Interviewer: The target is a bacterial SgcJ/EcaC family oxidoreductase: MTQDAPAREEDVRRIKEMFTELEAAATAHDAVALNGRFTADVTFTVADGRRFDGWEQIHAHHEERLEHHAEGFRTWFEIDAMAFPTPDVAVVSARQLWSAPHGEGVNTGTWVLTRKNGAWWFCAVQNTGVTAGQVY

The starting binder is a nanobody: QVQLQESGGGLVQAGGSLRLSCAASGRTEGILYMAWFRQTPGKEREFVAAIYFENDITLYADSVKGRLTISRGNAKNTVSLQMNVLKPDDTAVYYCAAYVSLSTGAEYYWGQGTQVTVSS

Backbone model:
Amino acid sequence: MTQDAPAREEDVRRIKEMFTELEAAATAHDAVALNGRFTADVTFTVADGRRFDGWEQIHAHHEERLEHHAEGFRTWFEIDAMAFPTPDVAVVSARQLWSAPHGEGVNTGTWVLTRKNGAWWFCAVQNTGVTAGQVY
Amino acid sequence: QVQLQESGGGLVQAGGSLRLSCAASGRTEGILYMAWFRQTPGKEREFVAAIYFENDITLYADSVKGRLTISRGNAKNTVSLQMNVLKPDDTAVYYCAAYVSLSTGAEYYWGQGTQVTVSS
């Protein structure tokens, strides 16, 4: 427990910037950059419950989605909480907001990151679409 | 700061081959991936291929799959693009790019470009 506040503050800043990078890549329709910070074995559950296992699967999904959302689509993140269960693991509670010509919405998600060789990587993502209806 | 130097461009007849190379220098420890893009006059830059440094996964644009191959070079921060069965439509300026993690986020760094011309 001797890690001081400046090291933790730098990790928080770096992780926040990774979410900003996701926003920028989505705005630029750059699927290559969008997945640049995912681990090879990332697991990613999207808002409708489909799960993609591994970098190649989620990249293909993102590429297809960006192709279909070229006009007027915007997305951004609001980080609600960030916890560090260990010095090399971060768990982020974030809302992903989106806007498109056909509508808008929010996904509530848990984003898990791991630190390897001094750099942070997304290793698991669980998104849930916010609905007015009953869910499990 | 990362600097990129491309080499290997030139003139080739349709059906021929070229190998492009790109070396990154400077503060290269933050490179997440290196990539090739290409551009013809009046059009936006077009993604060609990328190789991710953490996992060596390669990614290709549909238009070049099976003909172009990106690989790591002999030096750690070097990539090459083997271009086979070239078509006139492959004529473009080819840019090497590196996507680099910095203390303020991640950014692309670009080379000066190398011309590839494929004659029929």

Where do they meet?

Designer: Every structure and effect here comes from computer prediction, not measurement. Numbering runs sequentially along each chain, with no antibody scheme. The binder's CDR3 lies along a charged target helix bearing Arg13, Arg14, Glu17 and Glu21. CDR1 and CDR2 cover the target's Val32, Ala33 and the following loop, reaching Trp55 and Trp121. Each candidate is compared with the parent, the best design so far.

Interviewer: What happens with T104K in CDR3, where the binder's threonine only grazes the target's Glu17?

Designer: It is predicted to be beneficial and becomes the parent. Lys104 also just brushes Glu17, so contacts don't explain the gain. A positive charge near that acidic residue may help.

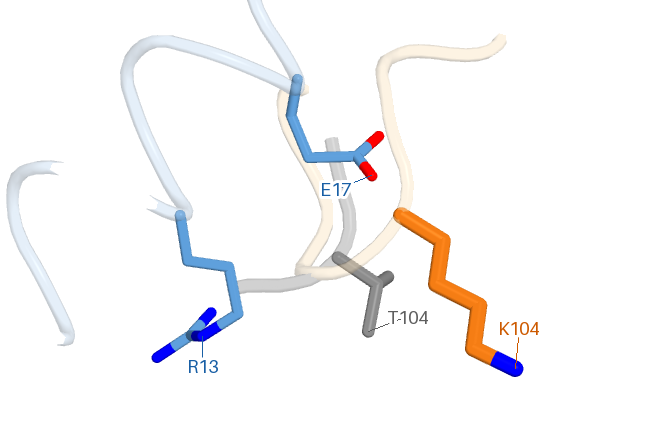
T104K near the target's Arg13 and Glu17, with the old side chain gray, the new one orange and target residues blue. Only one of the repeated predictions is pictured each time, with dashes for its possible hydrogen bonds; the text goes by what most predictions agree on, which may be fewer bonds.

Interviewer: And K104L, replacing that lysine at the edge of Glu17?

Designer: Computed binding goes down sharply, and the candidate has no reliable pose. Since threonine and lysine both work in the models, this charged neighborhood probably prefers a polar side chain.

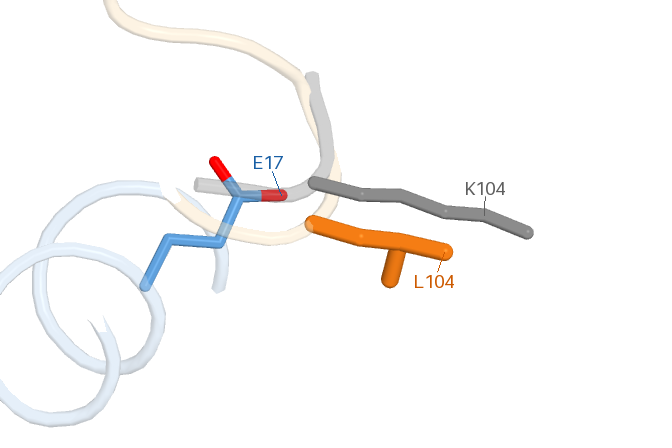
K104L beside the target's Glu17.

Interviewer: In CDR1, Tyr33 rests on the target's Val32 and Ala33 and hydrogen-bonds to the Ala33 backbone. What does Y33R do?

Designer: It is predicted to be strongly deleterious. The binder cannot be placed with confidence. Arginine presumably suits these small nonpolar residues poorly, bringing a charge where a flat ring sat.

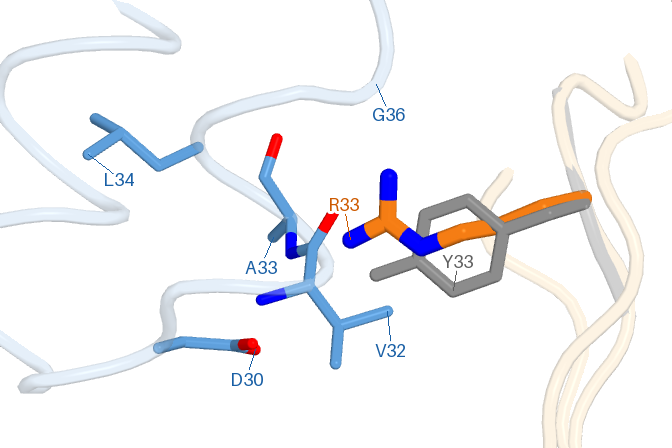
Y33R laid onto the parent's pose, with target residues including Val32, Ala33 and Gly36.

Interviewer: The binder's Gly105 makes a backbone hydrogen bond to the target's Glu17. How does G105Y fare?

Designer: Far below the parent, with no dependable pose. Glycine allows close approach and unusual backbone angles, so a tyrosine may crowd the helix or distort the loop.

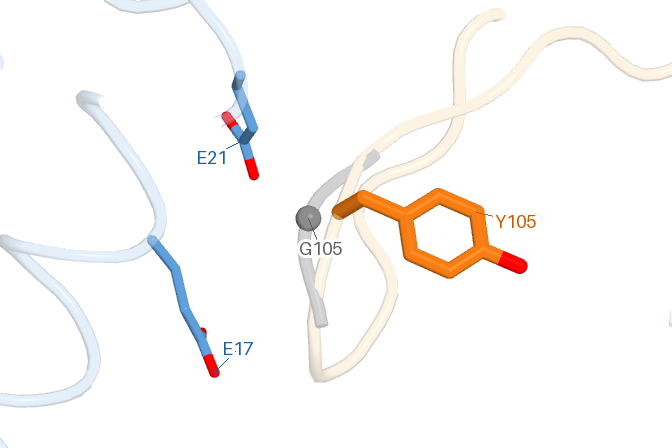
G105Y near the target's Glu17 and Glu21.

Interviewer: What about Y33F, which removes the hydroxyl from the tyrosine that sits on the target's Val32 and Ala33 and bonds to its backbone?

Designer: The predicted effect is large and positive, and this candidate is the new parent. Phe33 keeps the packing on both residues and loses the hydrogen bond. The ring seems to be what matters. Burying a hydroxyl means stripping water from it, and that bond may not have repaid the cost.

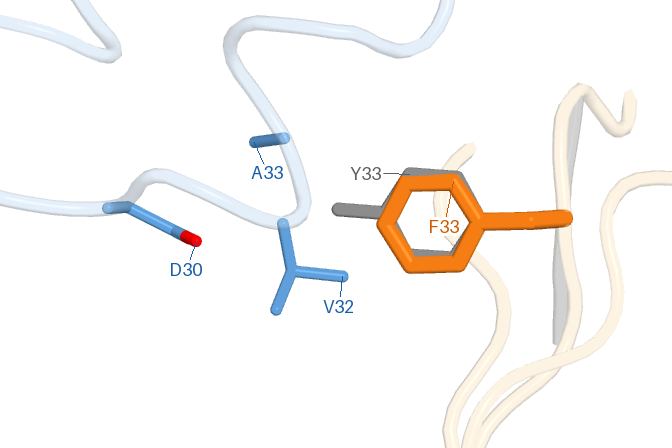
Y33F with the target's Asp30, Val32 and Ala33.

Interviewer: The binder's Tyr99, in CDR3, also leans on the target's Ala33. What comes of Y99I?

Designer: It is computed to be highly unfavorable, and the pose becomes uncertain. Isoleucine is hydrophobic, but shorter and branched, so it probably cannot cover Ala33 as the ring does.

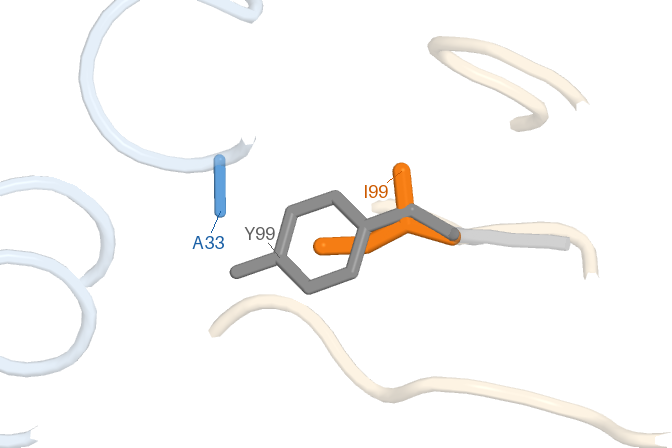
Y99I beside the target's Ala33.

Interviewer: And Y99D, putting an acid in place of that ring on Ala33?

Designer: This candidate scores far below the parent. Asp99 forms a salt bridge with the target's Arg37, and other contacts shift. The binder's Phe33 gains Gly36, its Ser101 backbone bonds to Arg14, and its Ala106 moves from Glu21 to Ala25. Both replacements of Tyr99 lose the ring, whose packing is apparently worth more than these additions.

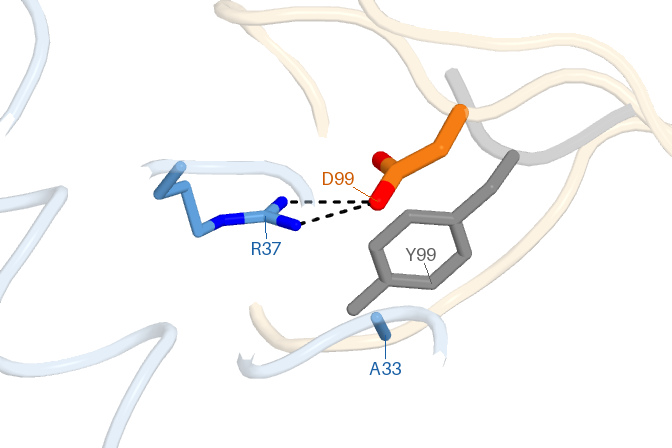
Y99D with the target's Ala33 and Arg37.

Interviewer: In the current parent, Ser103 has only a glancing contact with the target's Glu17. What is the effect of S103T?

Designer: It is predicted to be neutral, so the parent stays. Thr103 hydrogen-bonds to the target's Arg13 through its backbone, as the starting serine did. That bond needs no particular side chain.

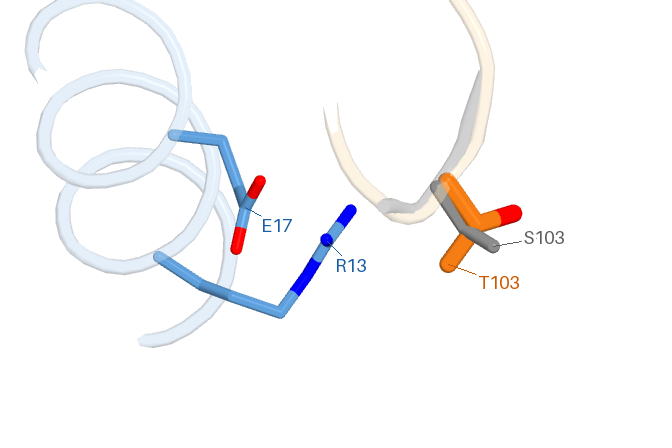
S103T near the target's Arg13 and Glu17.

Interviewer: How about S103L, a larger, nonpolar replacement for the serine skimming Glu17?

Designer: Computed binding is about unchanged. Leu103 makes the same backbone bond to the target's Arg13 and adds no steady packing, which suggests the side chain has little to do with the interface.

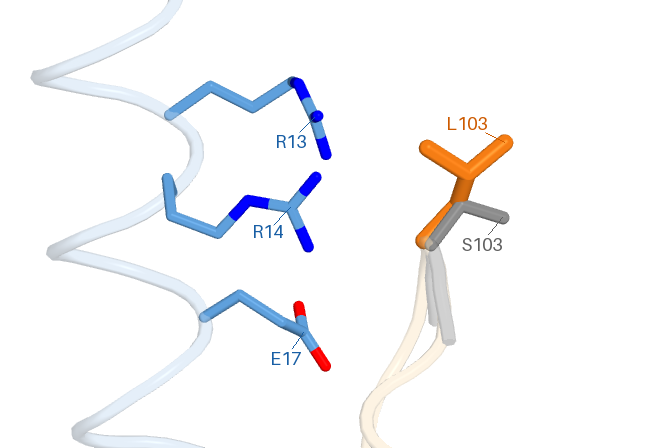
S103L with the target's Arg13, Arg14 and Glu17.

Interviewer: The binder's Phe33 covers the target's Val32 and Ala33. Where does F33V land?

Designer: Far below the parent. Val33 scarcely reaches Val32 and loses Ala33. Taken with the arginine and tyrosine results, this suggests the position needs both a nonpolar surface and the reach of a ring.

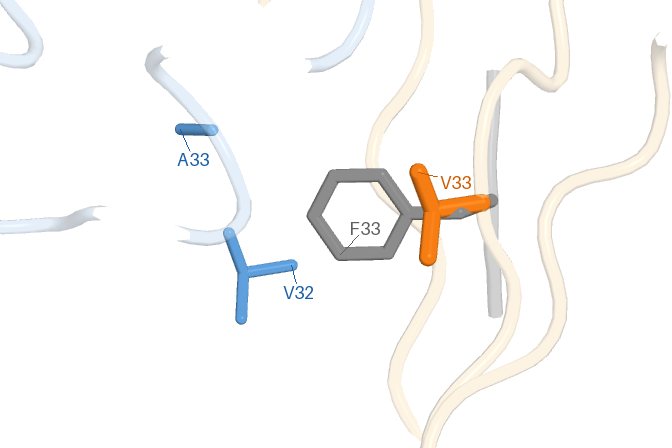
F33V facing the target's Val32 and Ala33.

Interviewer: What does S103N do to the serine's light contact with the target's Glu17?

Designer: The candidate scores level with the parent, and serine stays. Asn103 again bonds to the target's Arg13 through the main chain. This position seems indifferent to the changes in size and polarity tried.

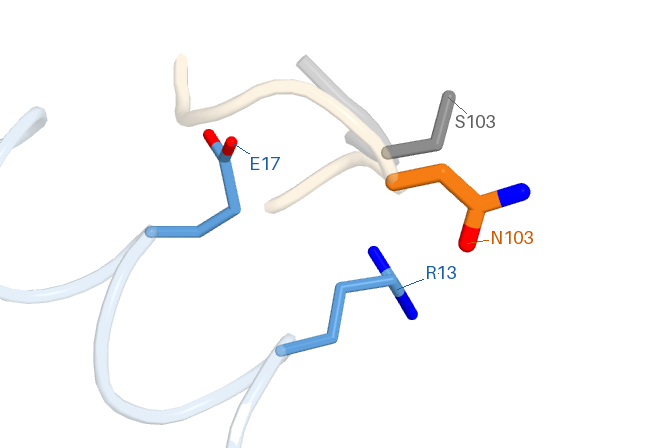
S103N near the target's Arg13 and Glu17.

Interviewer: In CDR2, Tyr52 hydrogen-bonds to the backbone of the target's Val32 and nestles against Val32, Gly36 and Trp55. What about Y52W?

Designer: The predicted effect is strongly negative, and no convincing pose emerges. Tryptophan is bulkier and lacks the hydroxyl, so it may fit badly, lose the bond, or both. One mutation cannot separate those explanations.

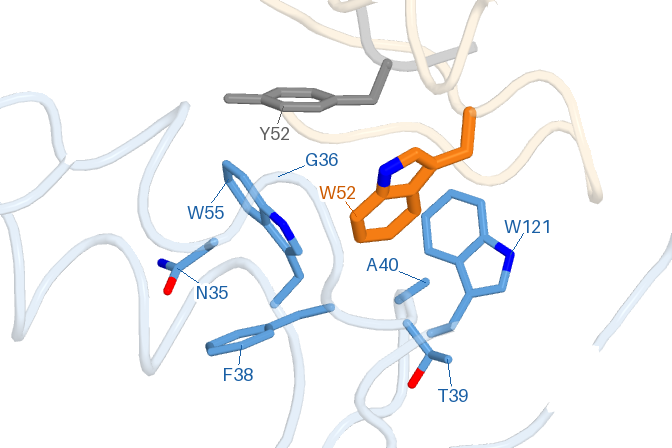
Y52W among target residues including Gly36, Phe38 and Trp55.

Interviewer: The binder's Glu54 lies against the target's Trp121. What follows from E54R?

Designer: Computed binding goes down steeply, leaving the binder without a well-defined placement. The target's Lys116 is nearby, so reversing the charge plausibly turns attraction into repulsion.

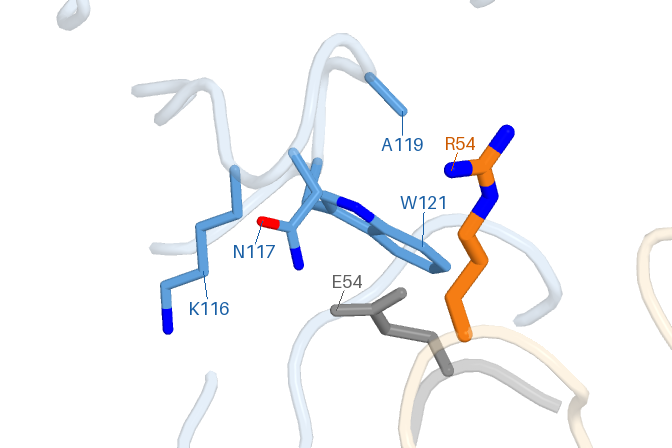
E54R with target residues including Lys116 and Trp121.

Interviewer: Next door, the binder's Asn55 touches the target's Ala40. How does N55Q compare?

Designer: It is computed to be favorable and takes over as parent. Gln55 hydrogen-bonds to the backbone of the target's Gly36 and Phe38 and packs against Thr39 and Ala40. The binder's Glu54 also gains contact with Lys116. The extra methylene probably lets the amide reach loop backbone that asparagine could not.

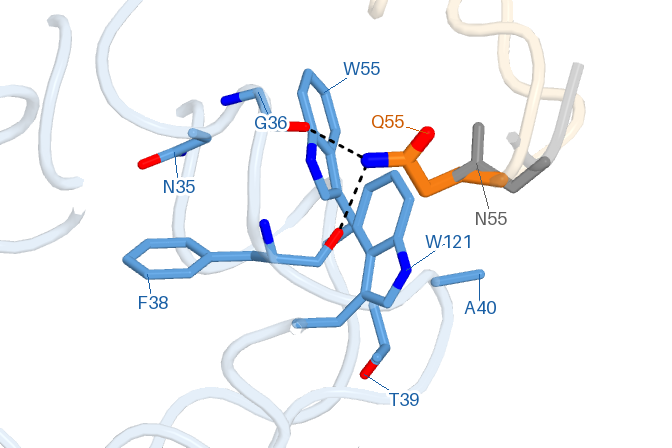
N55Q beside target residues including Gly36, Phe38, Thr39 and Ala40.

Interviewer: In this parent, Ser101 of CDR3 hydrogen-bonds to the target's Arg14. What does S101E bring?

Designer: The predicted effect is neutral, and the mutation is not kept. Glu101 packs against Arg14 and forms salt bridges with both Arg14 and Arg37. The cost of pulling charged groups out of water may cancel their attraction.

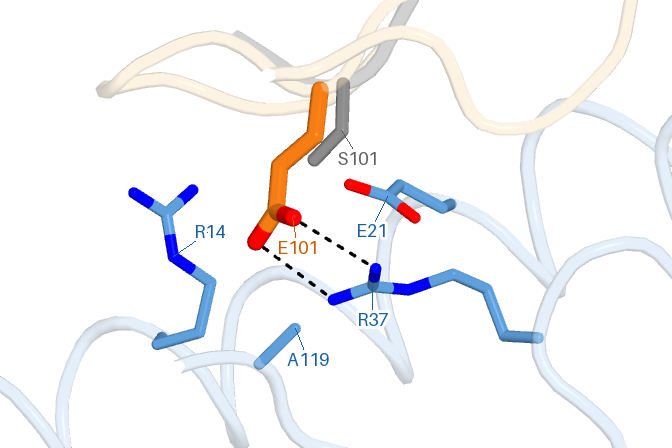
S101E with target residues including Arg14 and Arg37.

Interviewer: The binder's Glu54 now lies on the target's Lys116 and Trp121, with a salt bridge to Lys116. What happens with E54P?

Designer: It is predicted to be deleterious, though less so than arginine was. Pro54 keeps Trp121 but loses Lys116. The binder's Leu32 also comes off Trp121, and its Gln55 loses the bonds to Gly36 and Phe38. Besides removing the acid, proline may bend the loop away from its partners.

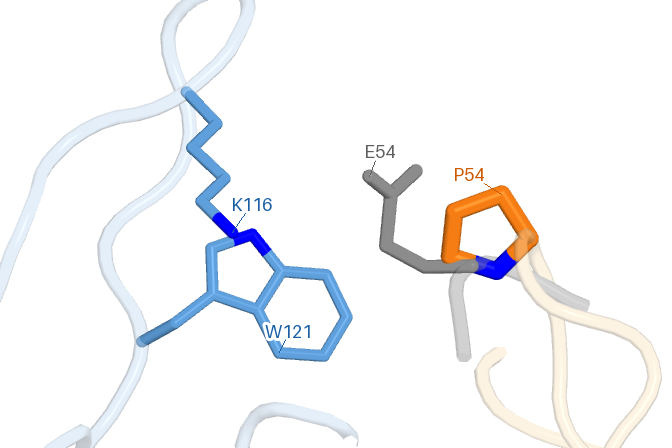
E54P with the target's Lys116 and Trp121.

Interviewer: Tyr108 in CDR3 presses on the target's Asp30 and hydrogen-bonds to it. What is the result of Y108L?

Designer: It scores far below the parent. Leu108 holds no stable contact with the target, and the binder's Leu32 loses Trp121. Leucine likely lacks both the length and the hydrogen-bond donor needed for Asp30.

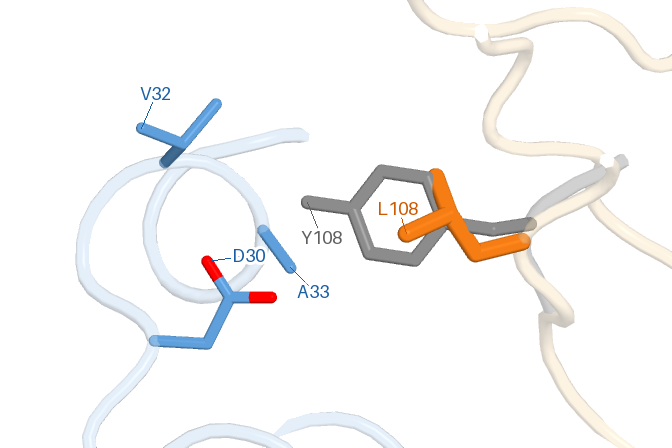
Y108L near the target's Asp30, Val32 and Ala33.

Interviewer: Which design comes out best overall?

Designer: The one carrying Y33F, N55Q and T104K. It scores far above the start, and its interface is predicted with confidence. Its sequence is: QVQLQESGGGLVQAGGSLRLSCAASGRTEGILFMAWFRQTPGKEREFVAAIYFEQDITLYADSVKGRLTISRGNAKNTVSLQMNVLKPDDTAVYYCAAYVSLSKGAEYYWGQGTQVTVSS

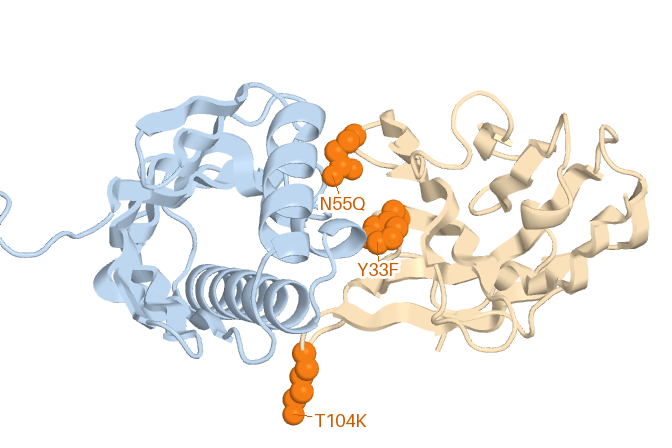
The whole final complex, with the target pale blue, the binder pale orange and the side chains that differ from the start as orange spheres.

Interviewer: So what does this target want from a binder?

Designer: The predictions favor aromatic rings around the target's Val32 and Ala33: phenylalanine at binder position 33, and tyrosines at 52 and 99, with another at 108 for Asp30. In CDR2, they favor glutamine at 55, long enough to reach the target loop's backbone, and glutamate at 54, beside Lys116 and Trp121. Along the charged helix, where CDR3 binds largely through its backbone, they favor lysine at 104 and glycine at 105. Position 103 is permissive, and serine and glutamate do equally well at 101.

They argue against shrinking or charging the rings, enlarging 52 or 105, leucine at 104, and arginine or proline at 54. In these models, an added salt bridge is no guarantee of improvement, and it does not make up for a lost ring.